# Mutating a minibinder against an Arsenicicoccus helix-turn-helix protein

The target is a helix-turn-helix domain-containing protein from Arsenicicoccus, and the sequence used may be just one domain of it.

Target sequence: MALSFRNVDADPSDPVESWPYEGLVTAVERGGLADWRRIHRAVQADPWGPVARSLEDYFNYEQPYGVTPLLQRSIADARAAAEAAEKAAVADEVTALVAASGLSRKAFAERIGTSPSRLSTYASGKVSPAASLVVRMRRVAGVRGQDPGEGGCADARPAGQVGASRRSFGPRRGVRDNGMPVPAPRHTARTAEGPLT

Starting minibinder, 84 residues: MSKKKKLKEKILEFLIKKIIGFFDSEESQDERAYEEVQEYLEYFVEFQQLEDEFYEEYEPVDDTDEEFEKAIKKALKKAKKKKR

The two are predicted to dock like this:
């Protein structure tokens, strides 16, 4: 049976992200496999977005039935995957910062006030460092003459003039190849709310 | 957790993986795949409601899809007999 909205200023053919709460609930309760697939994909694309948040509100308000536990799993899996990707991105940044510093891992760990074994857990993604420690890592890596606030023209100065000038203009392959991470959702308290298990 | 609860959780996990795998698939246009997943969805709803007693006569299943499908169908037949 095709999904239809009643008393809702929306059409099921609209993007799921644009559905008002009542439309989303109608789709959960009265929709079919195709509608739930679209909801699942919207959750995957934005695990802390309005679709996922509206579903959580619905689950807290009503006792779930039928397909609801599947959608709860969909949210949990999407968030776990996003968090794993965020941890991997932080680990990649740690590795890149150590390399940019020119220091050994041991020396870098000492400069940032941690142990080499702890730094290894950060670089592998097993544990993520606190945000303040990442700031310190960036400072240690940035002190090697790339701080724009103190001497931002240093790489444009005459030492190695031909190569240095050209390198200034090629910053960038790295950003896109990293698979740009979504800004860290940790500013929202969403992950602290009741995981379903 | 008892061995019986482990079987229920394994069956539900199998069903969730099949349904979500279909949701993730780019080739959900295949009517045969759609009908199969509708069946899995129906099983998923029914199995959530089954009491632990329906699992008491089950042997541990191998982790093959065929064995999980056999276990699902056997449990549903048993549940229908008792609910009459």
């Amino acid at each position: 049976m095709a999904l239809s909205f009643r008393n809702v200023d929306a059409d099921p053919s609209d993007p799921v992200e644009s559905w008002p709460y009542e439309g989303l609930v109608t789709a959960v309760e009265r929709g079919g496999l195709a509608d739930w697939r679209r909801i699942h994909r919207a959750v995957q694309a934005d695990p802390w977005g309005p679709v996922a948040r509206s579903l959580e509100d619905y689950f807290n308000y009503e006792q779930p039935y039928g397909v609801t536990p599947l959608l709860q799993r969909s949210i949990a899996d999407a968030r776990a995957a996003a968090e794993a990707a965020e941890k991997a991105a932080v680990a990649d940044e740690v590795t890149a910062l150590v390399a940019a510093s020119g220091l050994s891992r041991k020396a870098f760990a000492e400069r940032i006030g941690t142990s080499p074994s702890r730094l290894s857990t950060y670089a592998s993604g097993k544990v993520s460092p606190a945000a303040s420690l990442v700031v310190r890592m960036r400072r240690v890596a940035g002190v090697r003459g790339q701080d724009p606030g103190e001497g931002g023209c240093a790489d444009a100065r005459p030492a190695g003039q031909v190569g240095a000038s050209r390198r200034s203009f090629g910053p960038r392959r790295g950003v896109r190849d990293n698979g740009m991470p979504v800004p860290a959702p940790r500013h929202t308290a969403r992950t602290a709310e009741g995981p379903l298990t | 957790m008892s061995k019986k609860k482990k079987l229920k959780e394994k069956i539900l996990e199998f069903l969730i993986k099949k349904i979500i795998g279909f949701f993730d698939s780019e080739e959900s246009q295949d009517e045969r795949a759609y009908e199969e997943v509708q069946e899995y969805l129906e099983y998923f709803v029914e199995f959530q409601q089954l009491e632990d007693e329906f699992y008491e006569e089950y042997e541990p299943v191998d982790d093959t899809d065929e064995e999980f499908e056999k276990a699902i169908k056997k449990a549903l037949k048993k549940a229908k007999k008792k609910k009459r």

Every structure and change in binding described here is a prediction, not a measurement.

The starting design meets the target with two helices and the loop between them. On helix 1, binder residues I16, I19 and I20 gather around target L70, and E13 forms a salt bridge with target R73. Binder F23 lies among target L33, W36, R37, H40 and L70. Where this helix runs into the loop, the binder backbone hydrogen-bonds to target R37 and R41.

On helix 2, binder Y34, V37, Q38 and L41 cover target L33, while binder F44, V45 and Q48 lie along target G66, P69 and L70. Each candidate is made from the best design so far, called the parent, and compared with it. Mutations always refer to the binder.

## 1. K5E and F22L

Both positions are on helix 1. K5 makes no lasting contact with the target, and F22 only grazes target R37.

The candidate underperforms in silico and is dropped. Neither new residue engages the target. Binder D24 loses its backbone hydrogen bond to target R41, and binder Q38 comes away from target L33. The ring at position 22 may help shape the end of the helix, though the charge reversal at position 5 could also contribute.

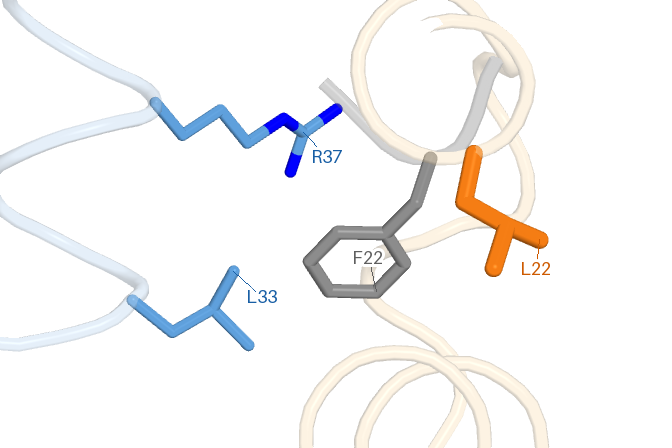
F22L near target L33 and R37, with the old side chain in gray, the new one in orange and target residues in blue. Only one of the repeated predictions is pictured each time, with dashes for its possible hydrogen bonds; the text goes by what most predictions agree on, which may be fewer bonds.

## 2. I20G and D24H

On helix 1, I20 rests against target L70. D24 hydrogen-bonds to target H40 and has a backbone hydrogen bond to target R41.

This pair is predicted to bind far more weakly, so the parent stays. G20 offers the target no side chain, and H24 leans on target H40 and Q44 without the old hydrogen bonds. Glycine is a plausible cause, since it removes hydrophobic surface and tends to destabilize helices, but neither mutation is tested alone.

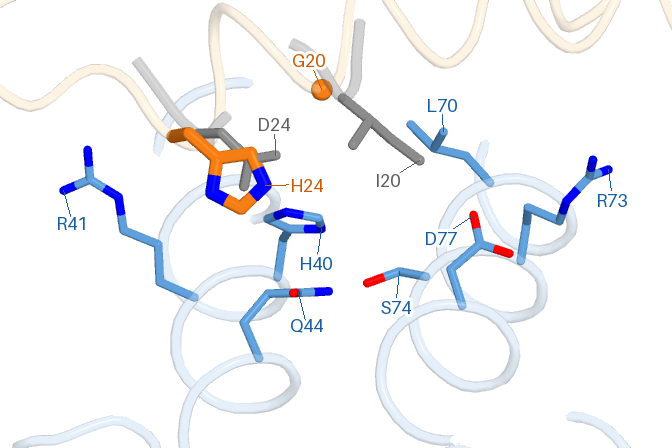
D24H and I20G with target H40, R41, Q44, L70, R73, S74 and D77.

## 3. D24W and Q49I

D24 is the hydrogen-bonding partner of target H40 and R41, while Q49, on helix 2, just brushes target Y65.

Predicted binding is about unchanged, and the parent is kept. W24 spreads across target H40, Q44, D77 and A78. I49 has no persistent partner, and binder V45 loses touch with target G66. There seems to be room for a large ring at position 24, with its added packing perhaps only making up for what is lost.

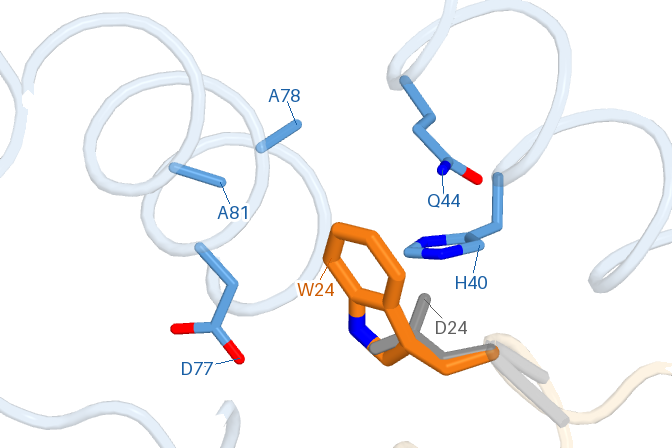
D24W among target H40, Q44, D77, A78 and A81, with the old binder overlaid on the new pose.

## 4. I19Q and Y34V

Each original residue lies against a target leucine: I19 on helix 1 meets L70, and Y34 on helix 2 meets L33.

The candidate is predicted to bind more weakly and is set aside. Q19 still reaches target L70, but V34 hardly reaches target L33, and binder F23 loses its contact with that leucine. A polar amide beside one leucine and thinner cover over the other could each weaken this hydrophobic patch.

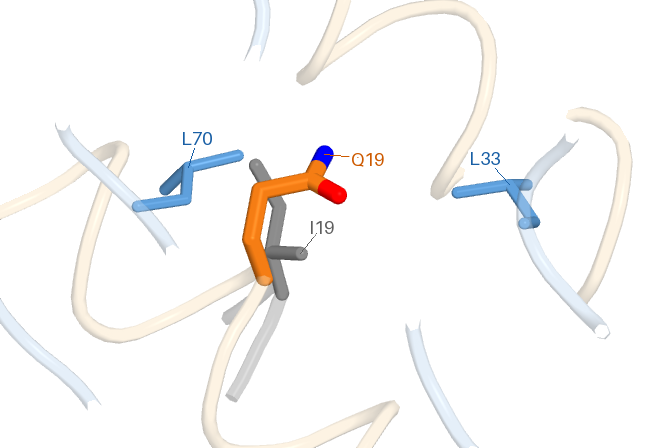
I19Q with target L33 and L70.

## 5. K80R

K80 sits on helix 3 and has no regular partner on the target.

The candidate comes out level with the parent in silico and is not adopted. R80 also stays out of the interface, although the binder settles in a different position. A swap that preserves charge away from the interface would be expected to matter little.

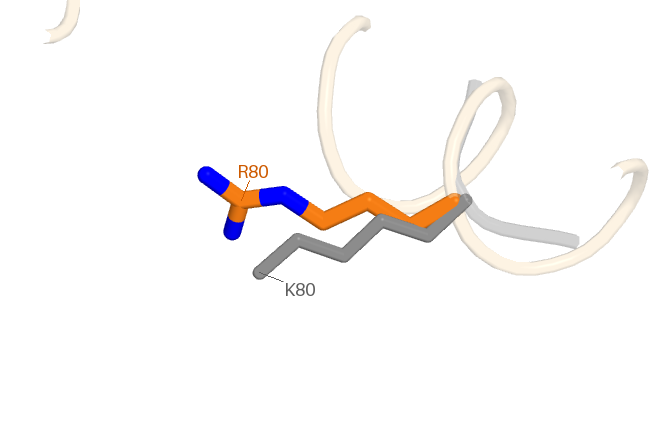
K80R, with the old binder overlaid on the new pose and no target residue near enough to draw.

## 6. E13D and F22Y

On helix 1, E13 pairs with the positive charge of target R73, and F22 skims target R37.

There is no clear change in predicted binding, and the parent remains. The shorter D13 keeps the salt bridge, and Y22 makes the same glancing contact as before. Preserving the acid and the aromatic ring probably preserves what these positions contribute.

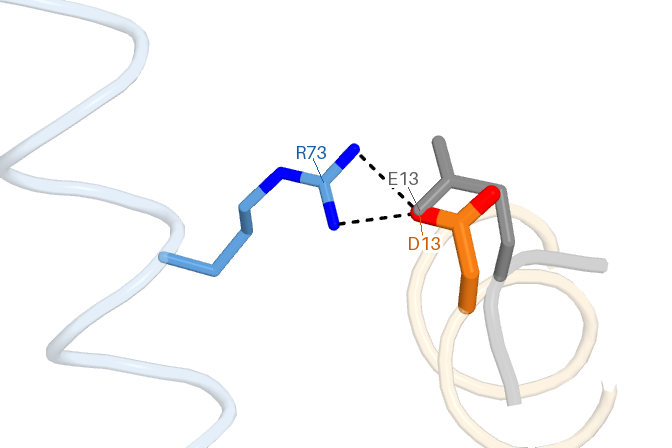
E13D beside target R73.

## 7. Q49Y

Q49 lies on helix 2, at the fringe of contact with target Y65.

The candidate performs about like the parent in silico and is not carried forward. Y49 now settles against target Y65, while binder D24 loses its backbone hydrogen bond to target R41. The two changes may offset each other, or the new ring contact may simply be worth little.

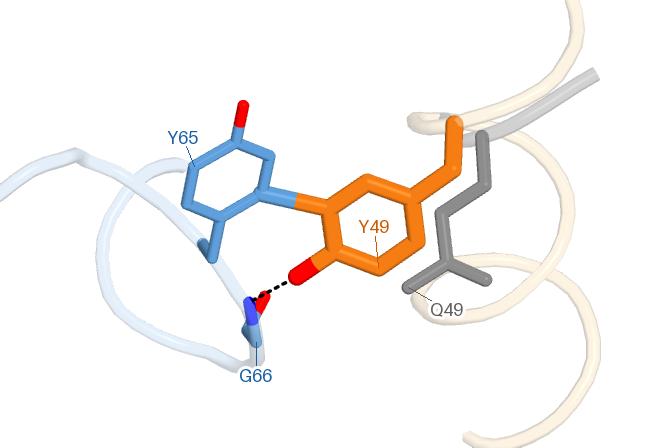
Q49Y with target Y65 and G66.

## 8. I16Y and Q48I

I16 on helix 1 contacts target L70 and R73. Q48 on helix 2 rests on target P69 and hydrogen-bonds to the backbone of target G66.

Predicted binding holds roughly steady, leaving the parent in place. Y16 keeps the old contacts and extends to target D77, forming a hydrogen bond. I48 stays on target P69, but its side chain cannot hydrogen-bond. Binder I20 also trades target L70 for H40. A gain at one site could be masking a loss at another.

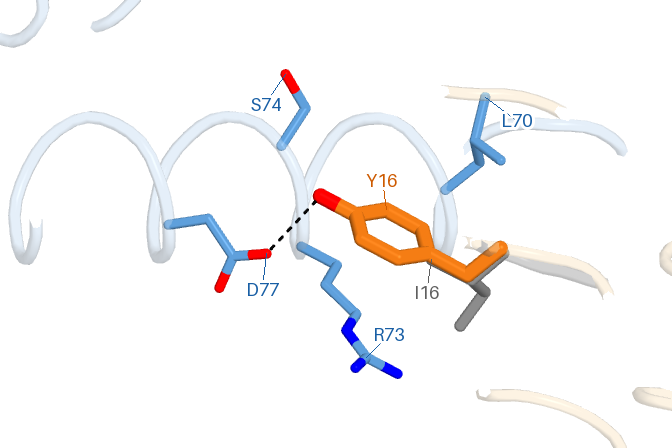
I16Y with target L70, R73, S74 and D77.

## 9. Q48Y

Here Q48, with its contact to target P69 and hydrogen bond to target G66, is changed alone.

The mutation underperforms in silico and is discarded. Y48 retains the proline contact but not the hydrogen bond. Farther away, binder D24 loses its backbone hydrogen bond to target R41, and binder S25 loses those to target R37 and R41. The glutamine amide likely helps seat the binder by holding the target's loop backbone, a loss that I16Y may have offset in candidate 8.

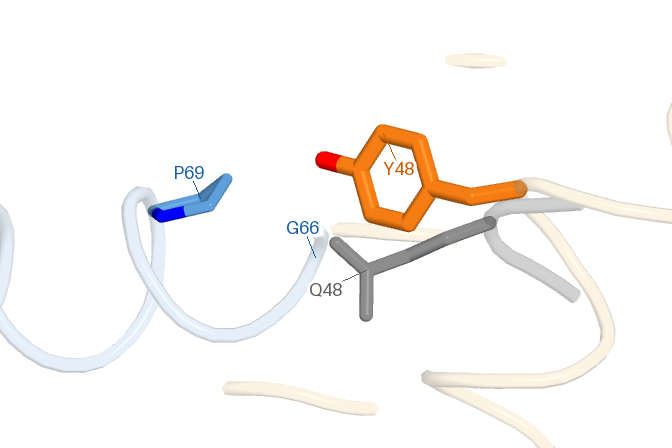
Q48Y near target G66 and P69, with the old binder overlaid on the new pose.

## 10. D24S and Y34I

D24 hydrogen-bonds to target H40 and R41, and Y34 covers part of target L33.

The result is an approximate tie in silico, so the parent stands. S24 reproduces the aspartate's hydrogen bonds, which suggests that they need no negative charge. I34 only skirts target L33, and binder Q38 loses contact with it. Close packing from position 34 appears dispensable, pointing tentatively to I19Q as the liability in candidate 4.

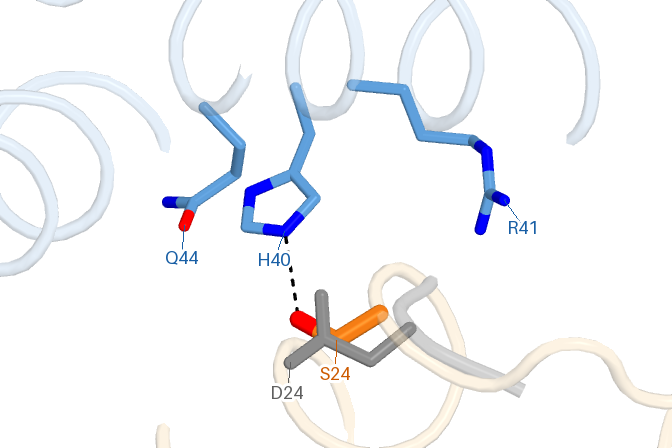
D24S with target H40, R41 and Q44.

## 11. F22M

F22, near the end of helix 1, has only marginal contact with target R37.

With methionine here, the design is predicted to bind more weakly, and F22 is retained. M22 makes the same marginal contact, so the contacts do not explain the result. Taken with the leucine and tyrosine candidates, it suggests a preference for an aromatic ring, perhaps to support the binder's local structure.

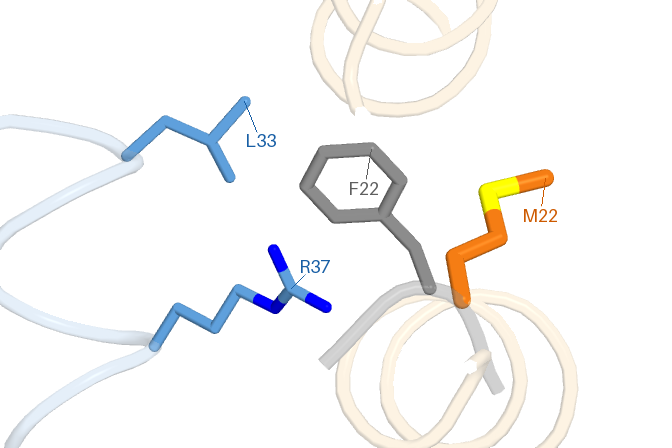
F22M near target L33 and R37.

## 12. F23Q and Q48K

F23 nestles among target L33, W36, R37, H40 and L70, with backbone hydrogen bonds to target R37 and R41. Q48 holds target G66 and P69.

The candidate underperforms by a wide margin in silico and is rejected. Its placement on the target is too uncertain for new contacts to be described. Putting a polar amide in a largely hydrophobic pocket is a likely cause, but the lysine at position 48 may share responsibility.

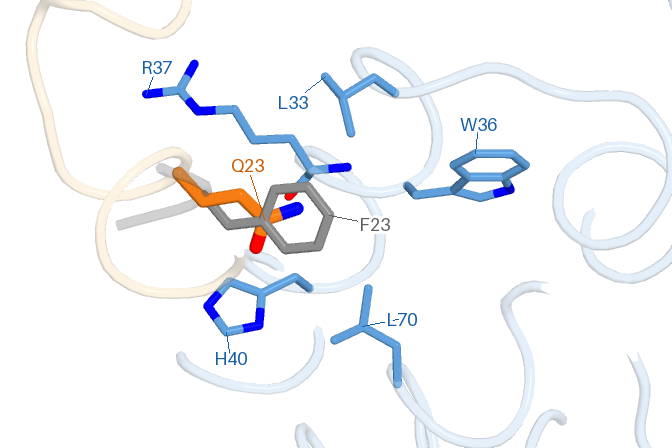
F23Q among target L33, W36, R37, H40 and L70, with the variant overlaid on the earlier design's pose.

## 13. F44L

F44 on helix 2 presses against target P69 and L70.

The candidate is predicted to bind more tightly and becomes the parent. L44 makes only light contact with target G66 and L70, while binder I16 now reaches target P69. The smaller side chain may relieve crowding and let its neighbors fit better, even though it touches the target less itself.

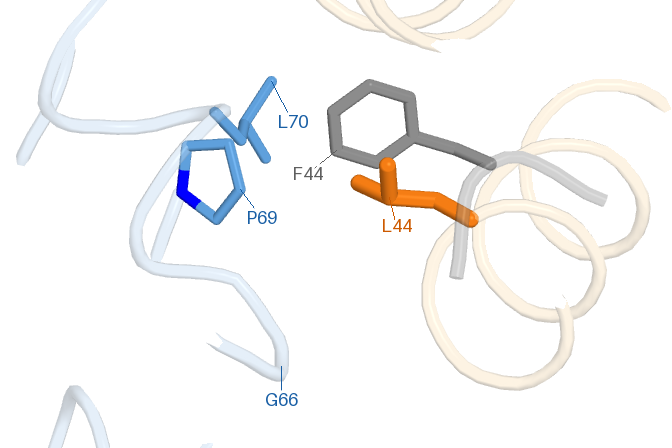
F44L with target G66, P69 and L70.

## 14. I19A and F23L

In the parent carrying F44L, I19 touches target L70. F23 fills the pocket beside target L33 and W36 and has backbone hydrogen bonds to target R37 and R41.

Predicted binding is much weaker, and neither mutation is kept. The binder repositions, and A19 still touches target L70, but binder I16 no longer does. L23 contacts target R37, H40 and L70, losing L33, W36 and the backbone hydrogen bonds. Hydrophobicity alone may not suffice without the reach of a phenyl ring, although shrinking position 19 could also be costly.

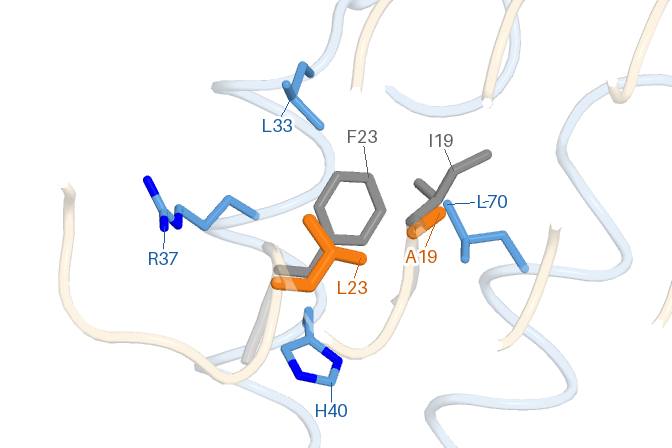
F23L and I19A with target L33, R37, H40 and L70, the old binder overlaid on the new pose.

## 15. E26W

E26, in the loop after helix 1, forms a salt bridge with target R41.

The candidate roughly matches the parent in silico and is not taken up. W26 has a backbone hydrogen bond to target R37 in place of the salt bridge, and binder F23 loses its backbone bond to target R41. The charge pair seems to contribute little overall, as is common for salt bridges exposed to water.

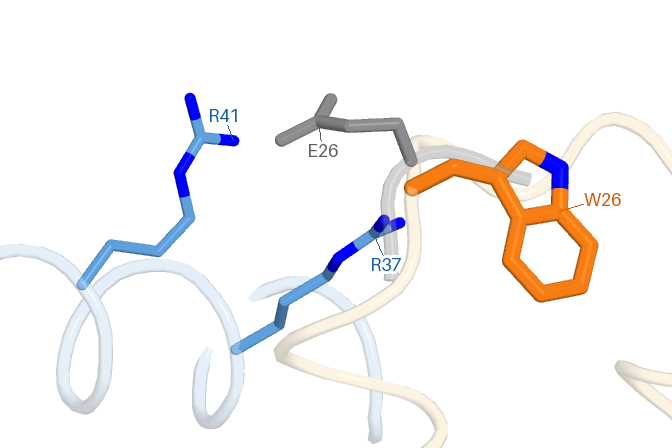
E26W with target R37 and R41.

## 16. Y34Q and L41F

Both residues are on helix 2, where Y34 meets target L33 and L41 meets target L33 and W36.

Together the mutations outperform the parent in silico, and both join F44L in the new parent. Q34 leaves the interface, while F41 keeps the leucine's contacts and adds target G66. Binder L44 now sits firmly against target G66 and P69, and binder V45 moves from target G66 to Y65. The larger ring plausibly fills the space beside target W36 more fully, but its effect cannot be separated from that of Y34Q.

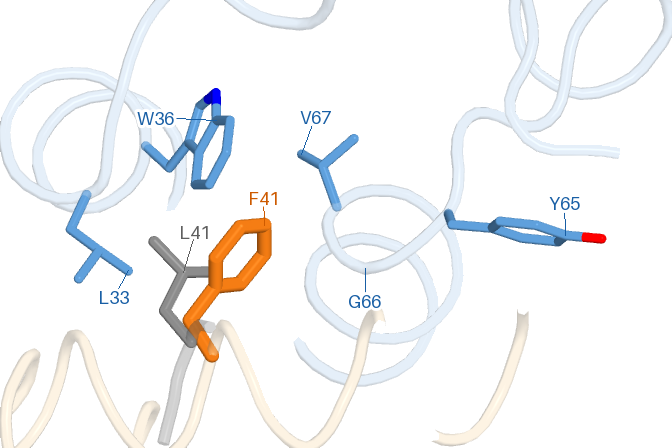
L41F with target L33, W36, Y65, G66 and V67.

## 17. K18Q and A71F

Neither K18 on helix 1 nor A71 on helix 3 has a sustained contact with the target.

The candidate is predicted to bind more weakly, and the parent is unchanged. The new residues also remain outside the interface, yet the binder sits differently. Binder F41 exchanges target L33 for V67, and binder L44 loses target G66 and P69. An indirect effect is likely, perhaps from the bulky F71 or the loss of charge at position 18 altering how the helices assemble.

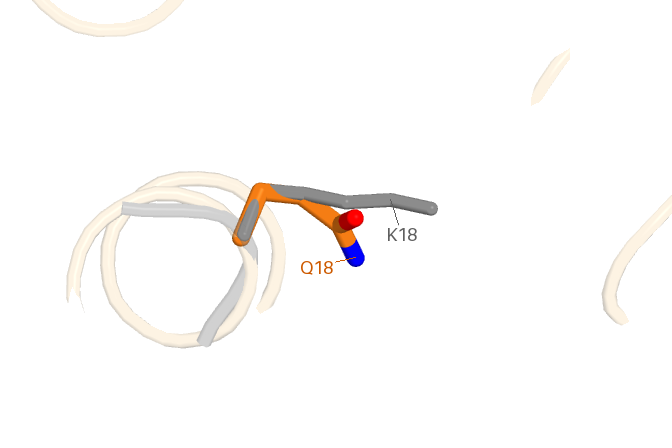
K18Q, with no target residue near enough to draw.

## 18. S28W

In the current parent, loop residue S28 lies against target R37 and hydrogen-bonds to it.

This candidate underperforms in silico, so serine stays. W28 still touches target R37 but forms no hydrogen bond. Binder F23 loses its backbone bond to target R41, binder F41 slips from target L33 toward V67, and binder L44 leaves target G66. A small hydroxyl side chain probably suits this spot better than a large ring that disturbs the surrounding fit.

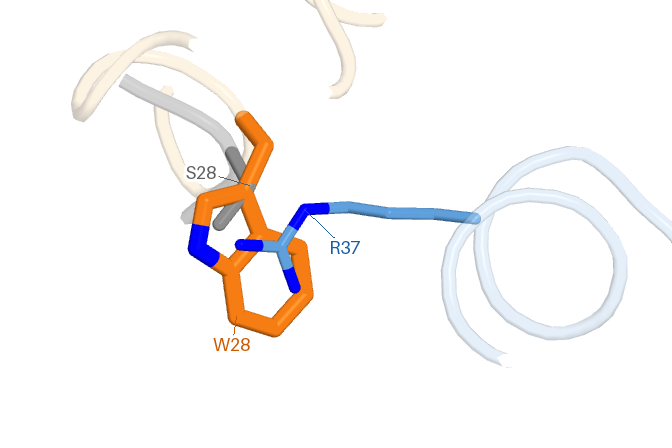
S28W beside target R37.

## The final design

The best design is candidate 16, which carries Y34Q, L41F and F44L. It is predicted to bind far more tightly than the starting design, and its interface is modelled with confidence.

Final sequence: MSKKKKLKEKILEFLIKKIIGFFDSEESQDERAQEEVQEYFEYLVEFQQLEDEFYEEYEPVDDTDEEFEKAIKKALKKAKKKKR

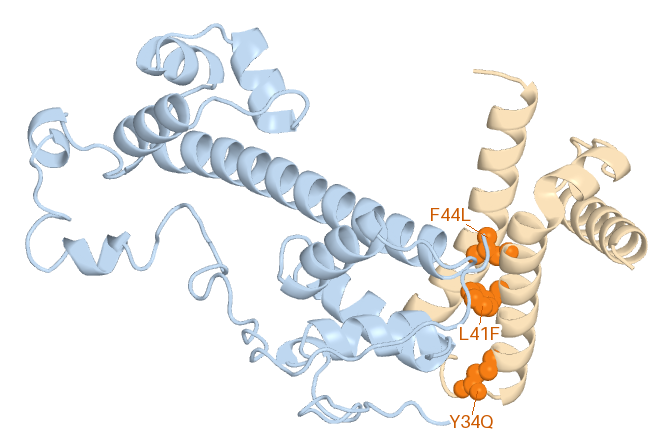
The whole final complex, with the target in pale blue, the binder in pale orange and side chains that differ from the start as orange spheres.

## What this target wants from a binder

The predictions favor a hydrophobic center over target L33, W36 and L70, with phenylalanine at binder position 23 and isoleucines at 19 and 20. Every candidate that shrinks these residues or makes them polar underperforms, though each carries two mutations. On helix 2, the favored combination is phenylalanine at 41 and the smaller leucine at 44, with glutamine at 34 out of the interface.

Around that center, the predictions favor binder Q48 for its hydrogen bond to the backbone of target G66, a small polar residue such as S28 beside target R37, and an aromatic ring at binder position 22. Either acid at binder position 13 can pair with target R73. Binder positions 24, 26 and 49 accept quite different side chains with no predicted gain.

The changes to avoid are those that hollow out the hydrophobic center or replace the hydrogen-bonding side chains at 28 and 48 with large rings. Mutations outside the interface also call for care, since they can alter the modelled fit of the residues that do touch the target.